Scientist: The target is a GRAM domain-containing protein from Oceanobacillus: MSEHIIKKGKANLWKGYEAAGGTLFLSETELTHRPHAVNIQSGVISIGLDEIEQVEATANKLLFIPIPNGLTVTLRNGERYQFVVFGRRKWIDEIEYTIKNFV

The starting binder is a nanobody: EVQLQASGGGFVQPGGSLRLSCAASGATSGLSVMGWFRQAPGKEREFVSAISLDDGEKHYYADSVKGRFTISRDNSKNTVYLQMNSLRAEDTATYYCAWYALDPSGFIDSYWGQGTQVTVSS

Predicted structure:
């Protein structure tokens, strides 16, 4: 467990048609989503900041439902993680700053 | 806080019919969408049908089921139905119901029921 939490906040993580409610944590080395419910198939997801290629605001849809406040993290291996957060610009800025200064 | 109970699966011959039910209980006010999804072994879960629970009730269908499946609801029981007619072998799957709720902060959470097995075989 990292003791150096730079930012945390409420976040959905979308995987296919499933939304996992939880908390997104930014540390000096990782971006971690911890779901609130123990029965979420994904469980805890940790992304090393050194694995991140891009973080961007995205306009997403699930079927016919617009998903506002989308923030997509794309990894160097091509994997993509779709989050919904409050204050996505501030999240993007903080993640990019942390990568630049600690990775 | 929302619990979903799915039922109505079974074994049926090609051309047959089944009716699935999904009952929602718990904190159900403010609900937006209920839907049906299916997953066959070795395949990704796919969308089947959905019904909006908001004003102007809307029905949605995957292309593969249009004309054969009908989604409907019973407002008094917070229950959504999927009538499946003209069933084919490729409809064989575990069927899951899901409920998408908009919370006051604008986040959309999903809640999932236990699957019910549908098997279409000669």
């Amino acid at each position: 467990m990292s003791e150096h939490i730079i930012k945390k906040g409420k976040a959905n993580l979308w995987k296919g048609y499933e939304a996992a409610g939880g908390t997104l944590f930014l540390s000096e080395t990782e971006l971690t989503h911890r779901p609130h419910a123990v029965n979420i198939q994904s469980g805890v997801i940790s992304i090393g900041l050194d694995e991140i290629e891009q973080v961007e605001a995205t306009a997403n849809k699930l079927l016919f439902i617009p998903i506002p406040n989308g923030l997509t993290v794309t990894l160097r291996n091509g994997e993509r993680y779709q989050f919904v957060v409050f204050g996505r610009r501030k999240w993007i800025d903080e993640i990019e700053y942390t990568i630049k200064n600690f990775v | 806080e929302v619990q979903l109970q799915a039922s109505g699966g079974g074994f049926v011959q090609p051309g047959g019919s089944l009716r699935l039910s999904c009952a929602a209980s718990g904190a159900t006010s403010g609900l937006s969408v209920m839907g049906w999804f299916r997953q066959a072994p070795g395949k990704e879960r796919e969308f089947v049908s959905a019904i909006s629970l908001d004003d102007g009730e809307k029905h949605y269908y995957a292309d593969s089921v249009k004309g054969r499946f009908t989604i409907s609801r019973d407002n008094s029981k917070n229950t959504v139905y999927l009538q499946m007619n003209s069933l084919r072998a490729e409809d064989t799957a575990t069927y899951y119901c899901a409920w998408y709720a908009l919370d006051p902060s604008g986040f959309i959470d999903s809640y999932w029921g236990q699957g019910t097995q549908v098997t279409v075989s000669s």

How does it sit?

Colleague: All structures and binding effects here are computed predictions, not measurements. With each chain numbered sequentially, the binder's CDR3 loop lies against the target's strands. Its F107 rests on target K10, A11, N12 and V84 to F86, while its Y100, I108 and S110 hydrogen-bond to target Y17, N12 and A19, respectively. Framework residues F37, F47 and W112 surround target Y17, and binder V33, A50 and Y60 meet target loop residue F64.

Scientist: What does F107Y/S110N do in CDR3?

Colleague: Binder F107 covers that strand patch, and S110 bonds to the backbone of target A19. The modelled interaction gets stronger, and this becomes the working design. The pose shifts: Y107 leaves target V84 and V85, touches G21 and hydrogen-bonds to the G22 backbone. N110 keeps the bond to target A19 and adds packing there. The new hydroxyl plausibly helps, though either mutation could contribute.

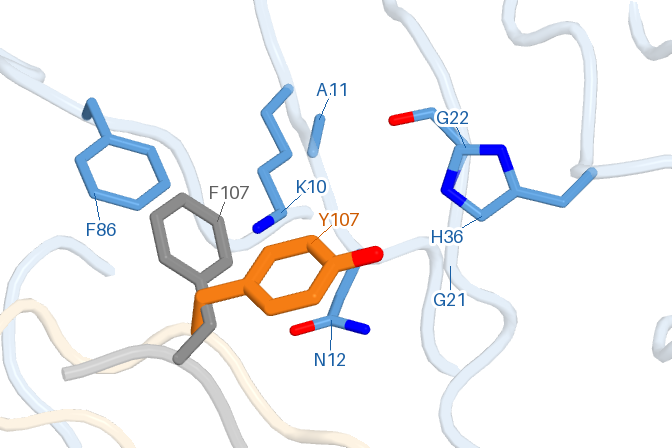
F107Y, with the old side chain gray, the new one orange, and target residues including K10, N12, G21 and G22 blue. The close-ups each come from a single predicted structure, whose polar contacts are dashed; some don't hold up in repeat predictions, and the text doesn't count them.

Scientist: What about S105R/Y107F?

Colleague: Binder S105 touches target F86 and bonds through its backbone to target N69, while Y107 bonds to target G22. The calculation strongly disfavors the pair. No reliable pose emerges, so the missing hydroxyl and the bulky arginine are only suspects.

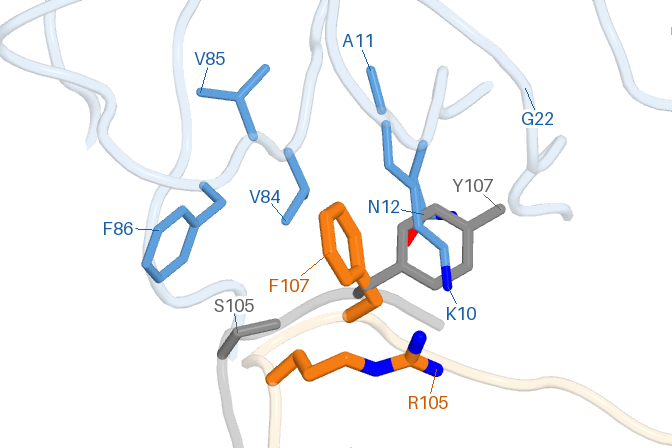
S105R/Y107F near target K10, N12, G22 and F86.

Scientist: And S105R/Y107P?

Colleague: The same contacts are in play, and the modelled interaction gets weaker. R105 retains serine's contacts, but P107 lies toward target V84 to F86, giving up N12, G21 and G22. Proline's short reach may be responsible, although its effect is not isolated.

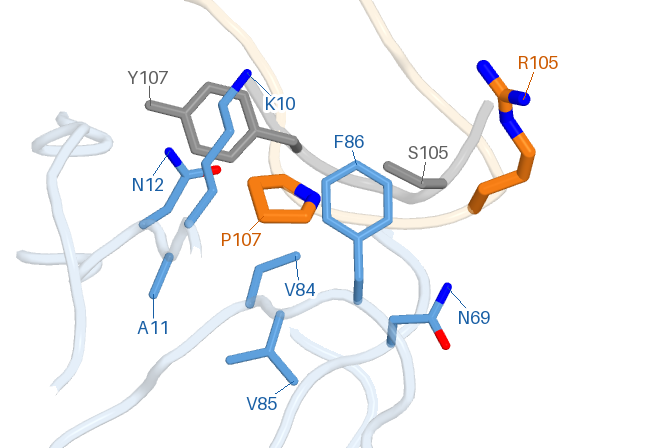
S105R/Y107P beside target K10, N69, V84 and F86.

Scientist: How does K58R fare in CDR2?

Colleague: Binder K58 has no persistent target contact at this stage. The candidate is disfavored by the calculation. Arginine finds no partner either, but the pose moves toward target F64 and I65 and away from L62 and I67. Local contacts do not explain why.

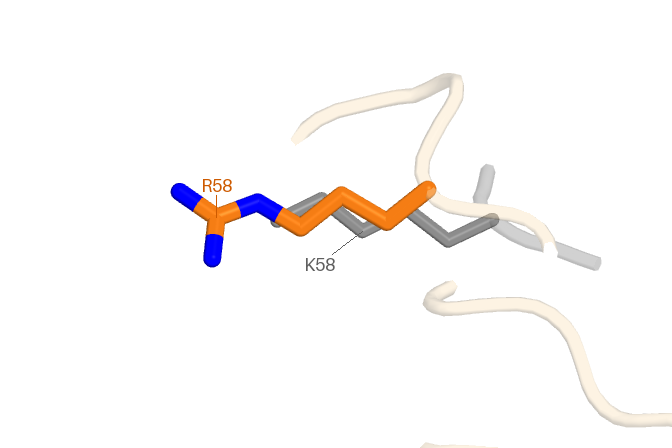
K58R, with no target residue near enough to draw.

Scientist: What happens with I108V in CDR3?

Colleague: Binder I108 touches target W14, A19 and I67, and its backbone bonds to target N12. Valine strengthens the modelled interaction and joins the working design. It keeps everything except the contact with target I67, so perhaps the smaller side chain settles more easily against the strands.

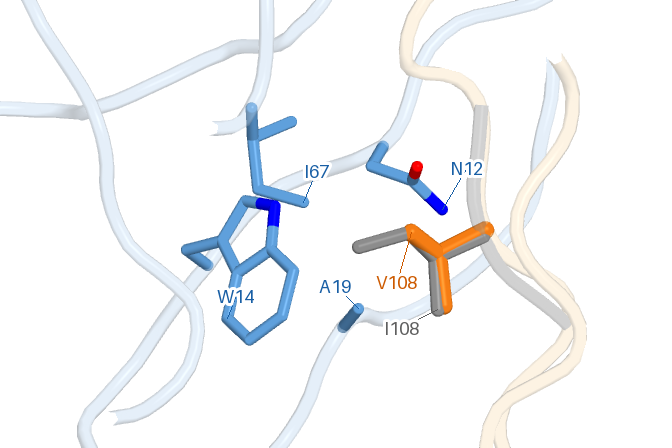
I108V among target N12, W14, A19 and I67.

Scientist: And A101S, in the same loop?

Colleague: Binder A101 makes no lasting target contact. The prediction is essentially unchanged, so alanine stays. Binder F37 gains a contact with target L63, but serine itself engages nothing on the target, which probably explains the indifference.

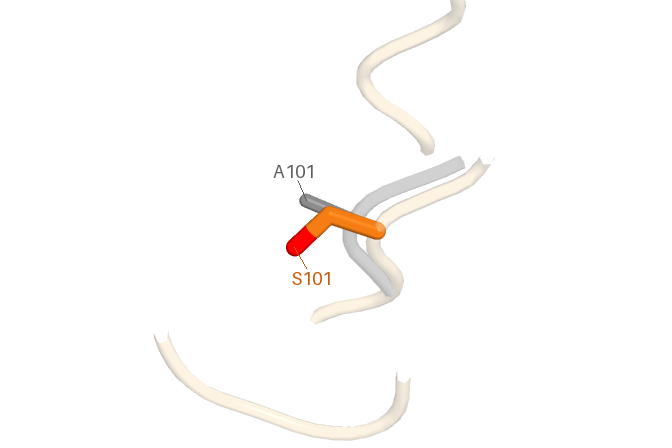
A101S, without any target residue in drawing range.

Scientist: What does N110L do?

Colleague: Binder N110 rests against target A19 and bonds to its backbone. Leucine is heavily disfavored by the calculation, and the binder cannot be placed with confidence. Its side chain cannot make that bond and its branched, nonpolar tip may fit poorly, but the cause is uncertain.

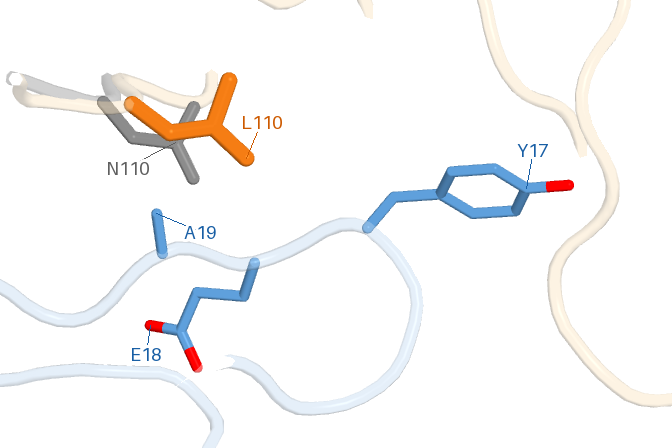
N110L laid onto the earlier design's pose, beside target Y17, E18 and A19.

Scientist: How about L102F/Y107H?

Colleague: Binder L102, also in CDR3, touches target I67, and Y107 reaches target G22. The modelled interaction becomes much weaker. F102 moves to target L62, while H107 gives up target N12, G21 and G22 and bonds to the V84 backbone instead. Binder V108 also loses target A19, suggesting that the pair seats the loop less well.

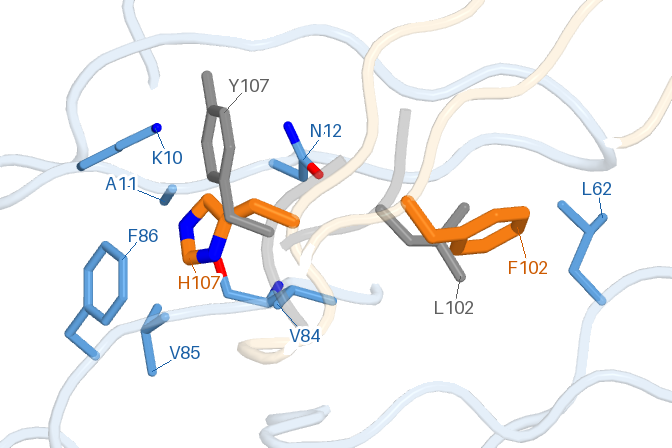
L102F/Y107H with target K10, L62, V84 and F86.

Scientist: What about Y107F alone?

Colleague: That removes only the hydroxyl bonded to target G22. The calculation disfavors it. The ring returns to target V84 to F86 and loses N12 and G21, supporting the idea that the hydroxyl anchors it in a more favorable spot.

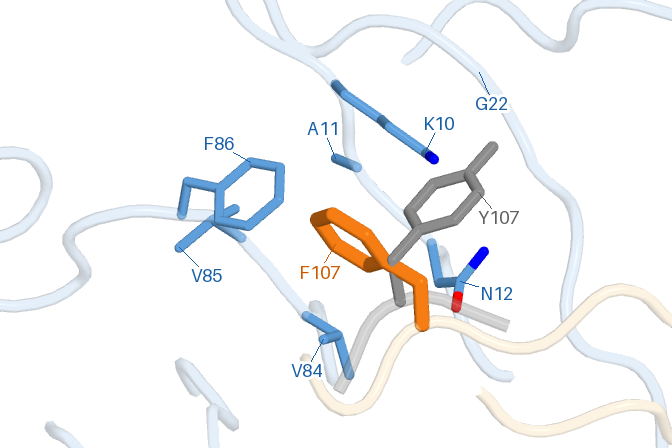
Y107F near target N12, G22, V84 and F86.

Scientist: And Y100H/L102Q?

Colleague: Binder Y100 lies against target W14 and L62 and bonds to the Y17 backbone, while binder L102 meets target I67. Predicted binding weakens sharply, leaving no trustworthy pose. More polar side chains probably suit this hydrophobic patch poorly, but their effects cannot be separated.

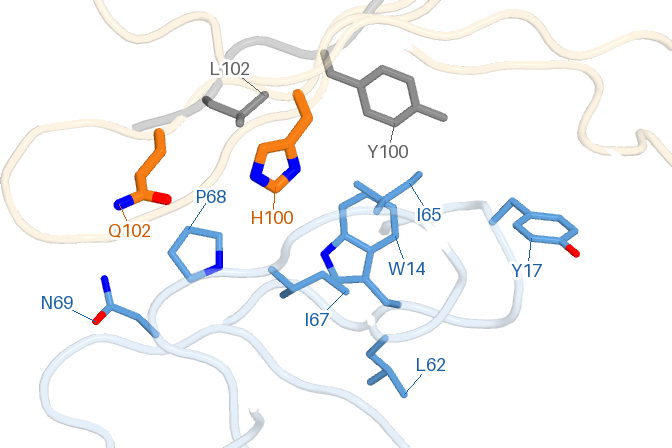
Y100H/L102Q with target W14, Y17, L62 and I67.

Scientist: What comes of S52V in CDR2?

Colleague: Binder S52 only grazes target I65. The modelled interaction holds about level, and serine stays. Valine does sit against target I65, but that contact seems too peripheral to matter.

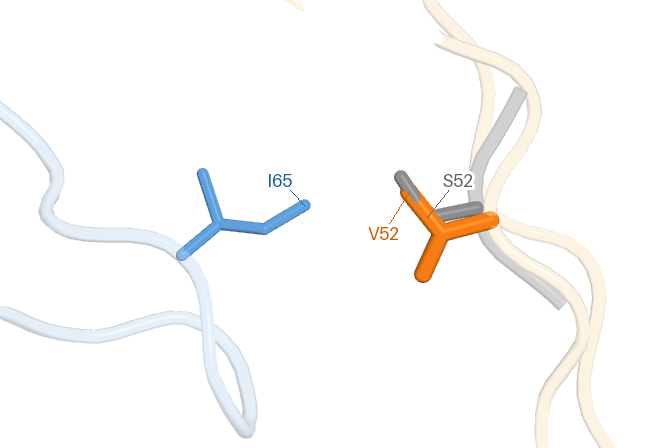
S52V next to target I65.

Scientist: And G106F in CDR3?

Colleague: Binder G106 lightly brushes target N12, I67, P68 and V84. This candidate is strongly disfavored by the calculation and has no dependable pose. There may be no room for a ring, or the loop may need glycine's backbone flexibility.

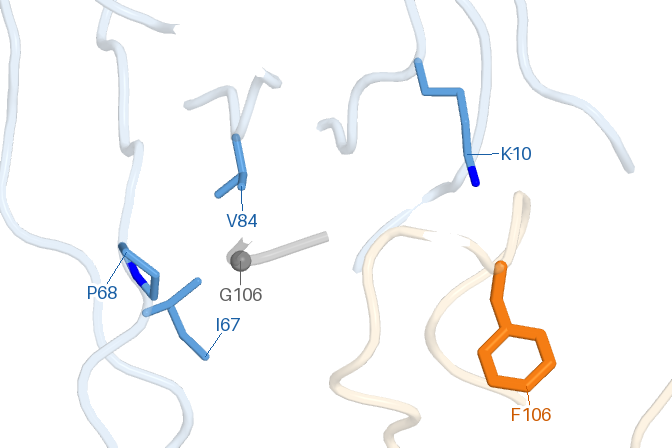
G106F laid onto the earlier design's pose, among target K10, I67, P68 and V84.

Scientist: What does S105D/N110M do?

Colleague: Binder S105 contacts target N69 and F86, and N110 bonds to target A19. Together the mutations make the modelled interaction stronger, and both enter the working design. D105 keeps serine's contacts. M110 gives up the hydrogen bond but lies along target E18 and A19, and E18 gains packing from binder F37 and a salt bridge with binder R45. The bond at 110 is therefore dispensable here, and flexible methionine may fit where branched leucine does not. Neither mutation can be credited alone.

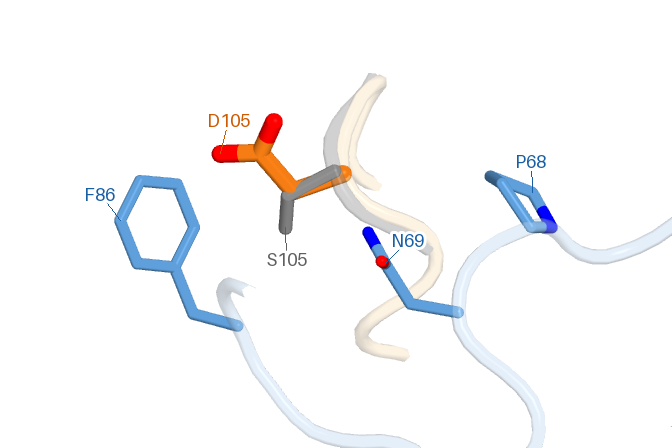
S105D beside target P68, N69 and F86.

Scientist: How does S52F/Y107R fare?

Colleague: Binder S52 now has no stable target contact, while Y107 still spans target K10 to N12, G21 and G22. The modelled interaction is far weaker, with no credible pose. Arginine may be unable to replace the ring's packing, and phenylalanine could crowd CDR2.

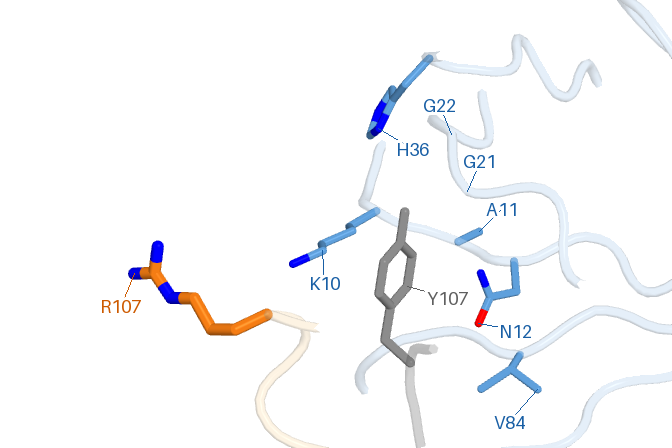
Y107R laid onto the earlier design's pose, near target K10, N12, G21 and G22.

Scientist: And S52T/L102I?

Colleague: Binder S52 is again without a partner, and L102 touches target I67. The calculation shows no real preference, so neither mutation is kept. T52 skims target I65 and I102 retains target I67, apparently preserving much the same interface.

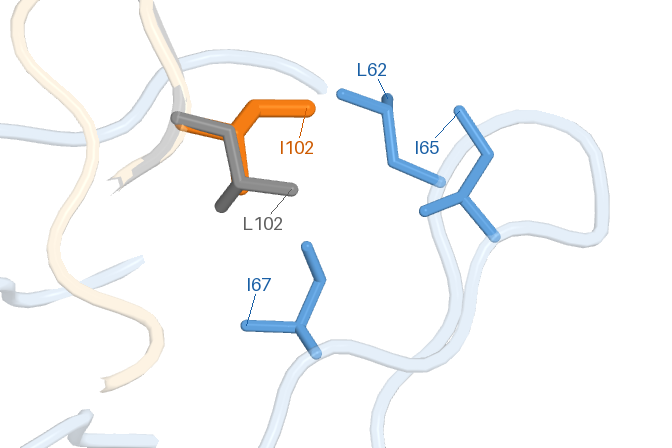
L102I near target L62, I65 and I67.

Scientist: What about L102I by itself?

Colleague: Starting from that same leucine contact with target I67, predicted binding hardly moves, and leucine stays. Isoleucine reaches both target I65 and I67. Binder L31 and R45 also gain contacts, while binder V33 loses target L62, so the changes may offset each other.

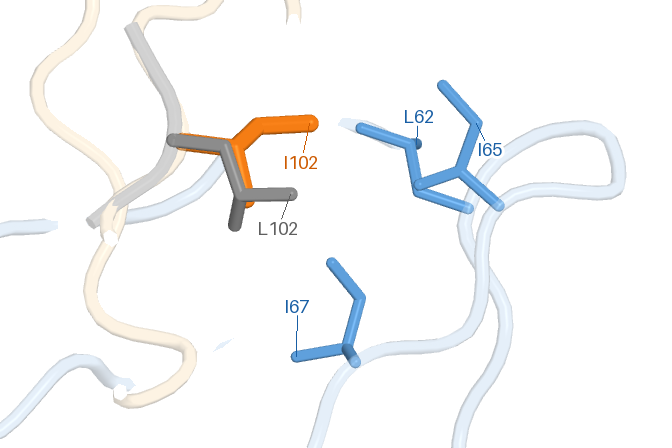
L102I alone, with target L62, I65 and I67.

Scientist: What happens with Y100F?

Colleague: Binder Y100 contacts target W14 and L62 and bonds to the Y17 backbone. The calculation disfavors phenylalanine by a wide margin. The ring now touches target L62 and L63, losing both W14 and the bond. The hydroxyl probably holds tyrosine in position between the target's strand and loop.

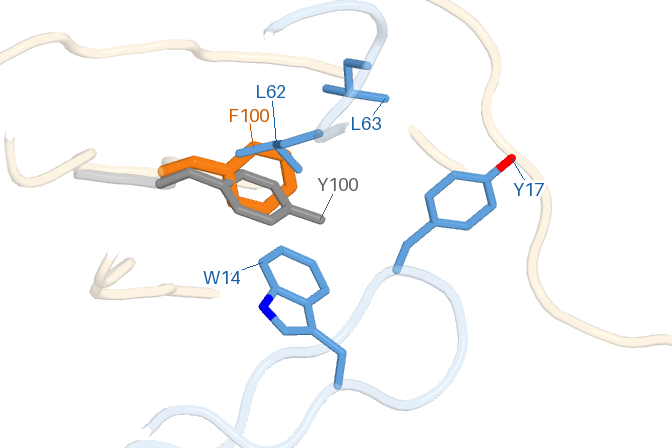
Y100F among target W14, Y17, L62 and L63.

Scientist: Which design comes out best overall?

Colleague: The one carrying S105D/F107Y/I108V/S110M relative to the start. Its interface is confidently predicted, and its modelled interaction is far stronger than the starting design's. Its sequence is: EVQLQASGGGFVQPGGSLRLSCAASGATSGLSVMGWFRQAPGKEREFVSAISLDDGEKHYYADSVKGRFTISRDNSKNTVYLQMNSLRAEDTATYYCAWYALDPDGYVDMYWGQGTQVTVSS

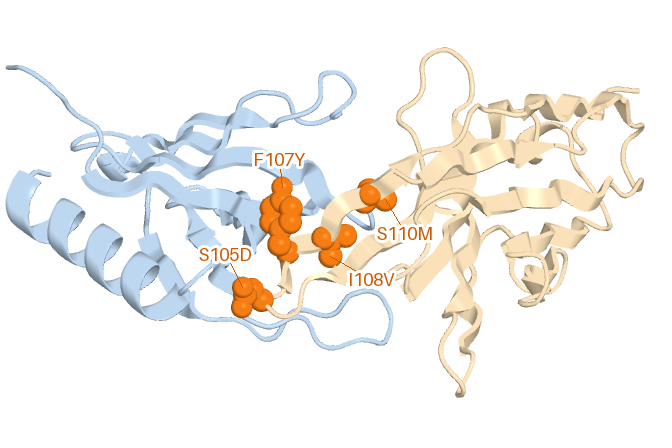
The whole final complex, with the target pale blue, the binder pale orange and side chains that differ from the start as orange spheres.

Scientist: So what does this target want from a binder?

Colleague: The predictions favor tyrosines at binder positions 100 and 107, each combining ring packing with a hydrogen bond to the target backbone, at Y17 and G22 respectively. They prefer compact valine at 108, against target W14 and A19, and aspartate at 105 paired with methionine at 110. Either leucine or isoleucine at 102 covers target I67. Around this core, framework aromatics meet target Y17, E18, L63 and F64, and binder E44 and R45 form salt bridges with target K15 and E18, though no mutation tests these framework positions.

The calculation argues against replacing either tyrosine, putting a large ring at binder G106, or using leucine at 110 or arginine at 58. Arginine at 105 appears only in disfavored pairs, so its own effect is unknown. Small changes at 52 and 101 make little predicted difference, even when they add a contact.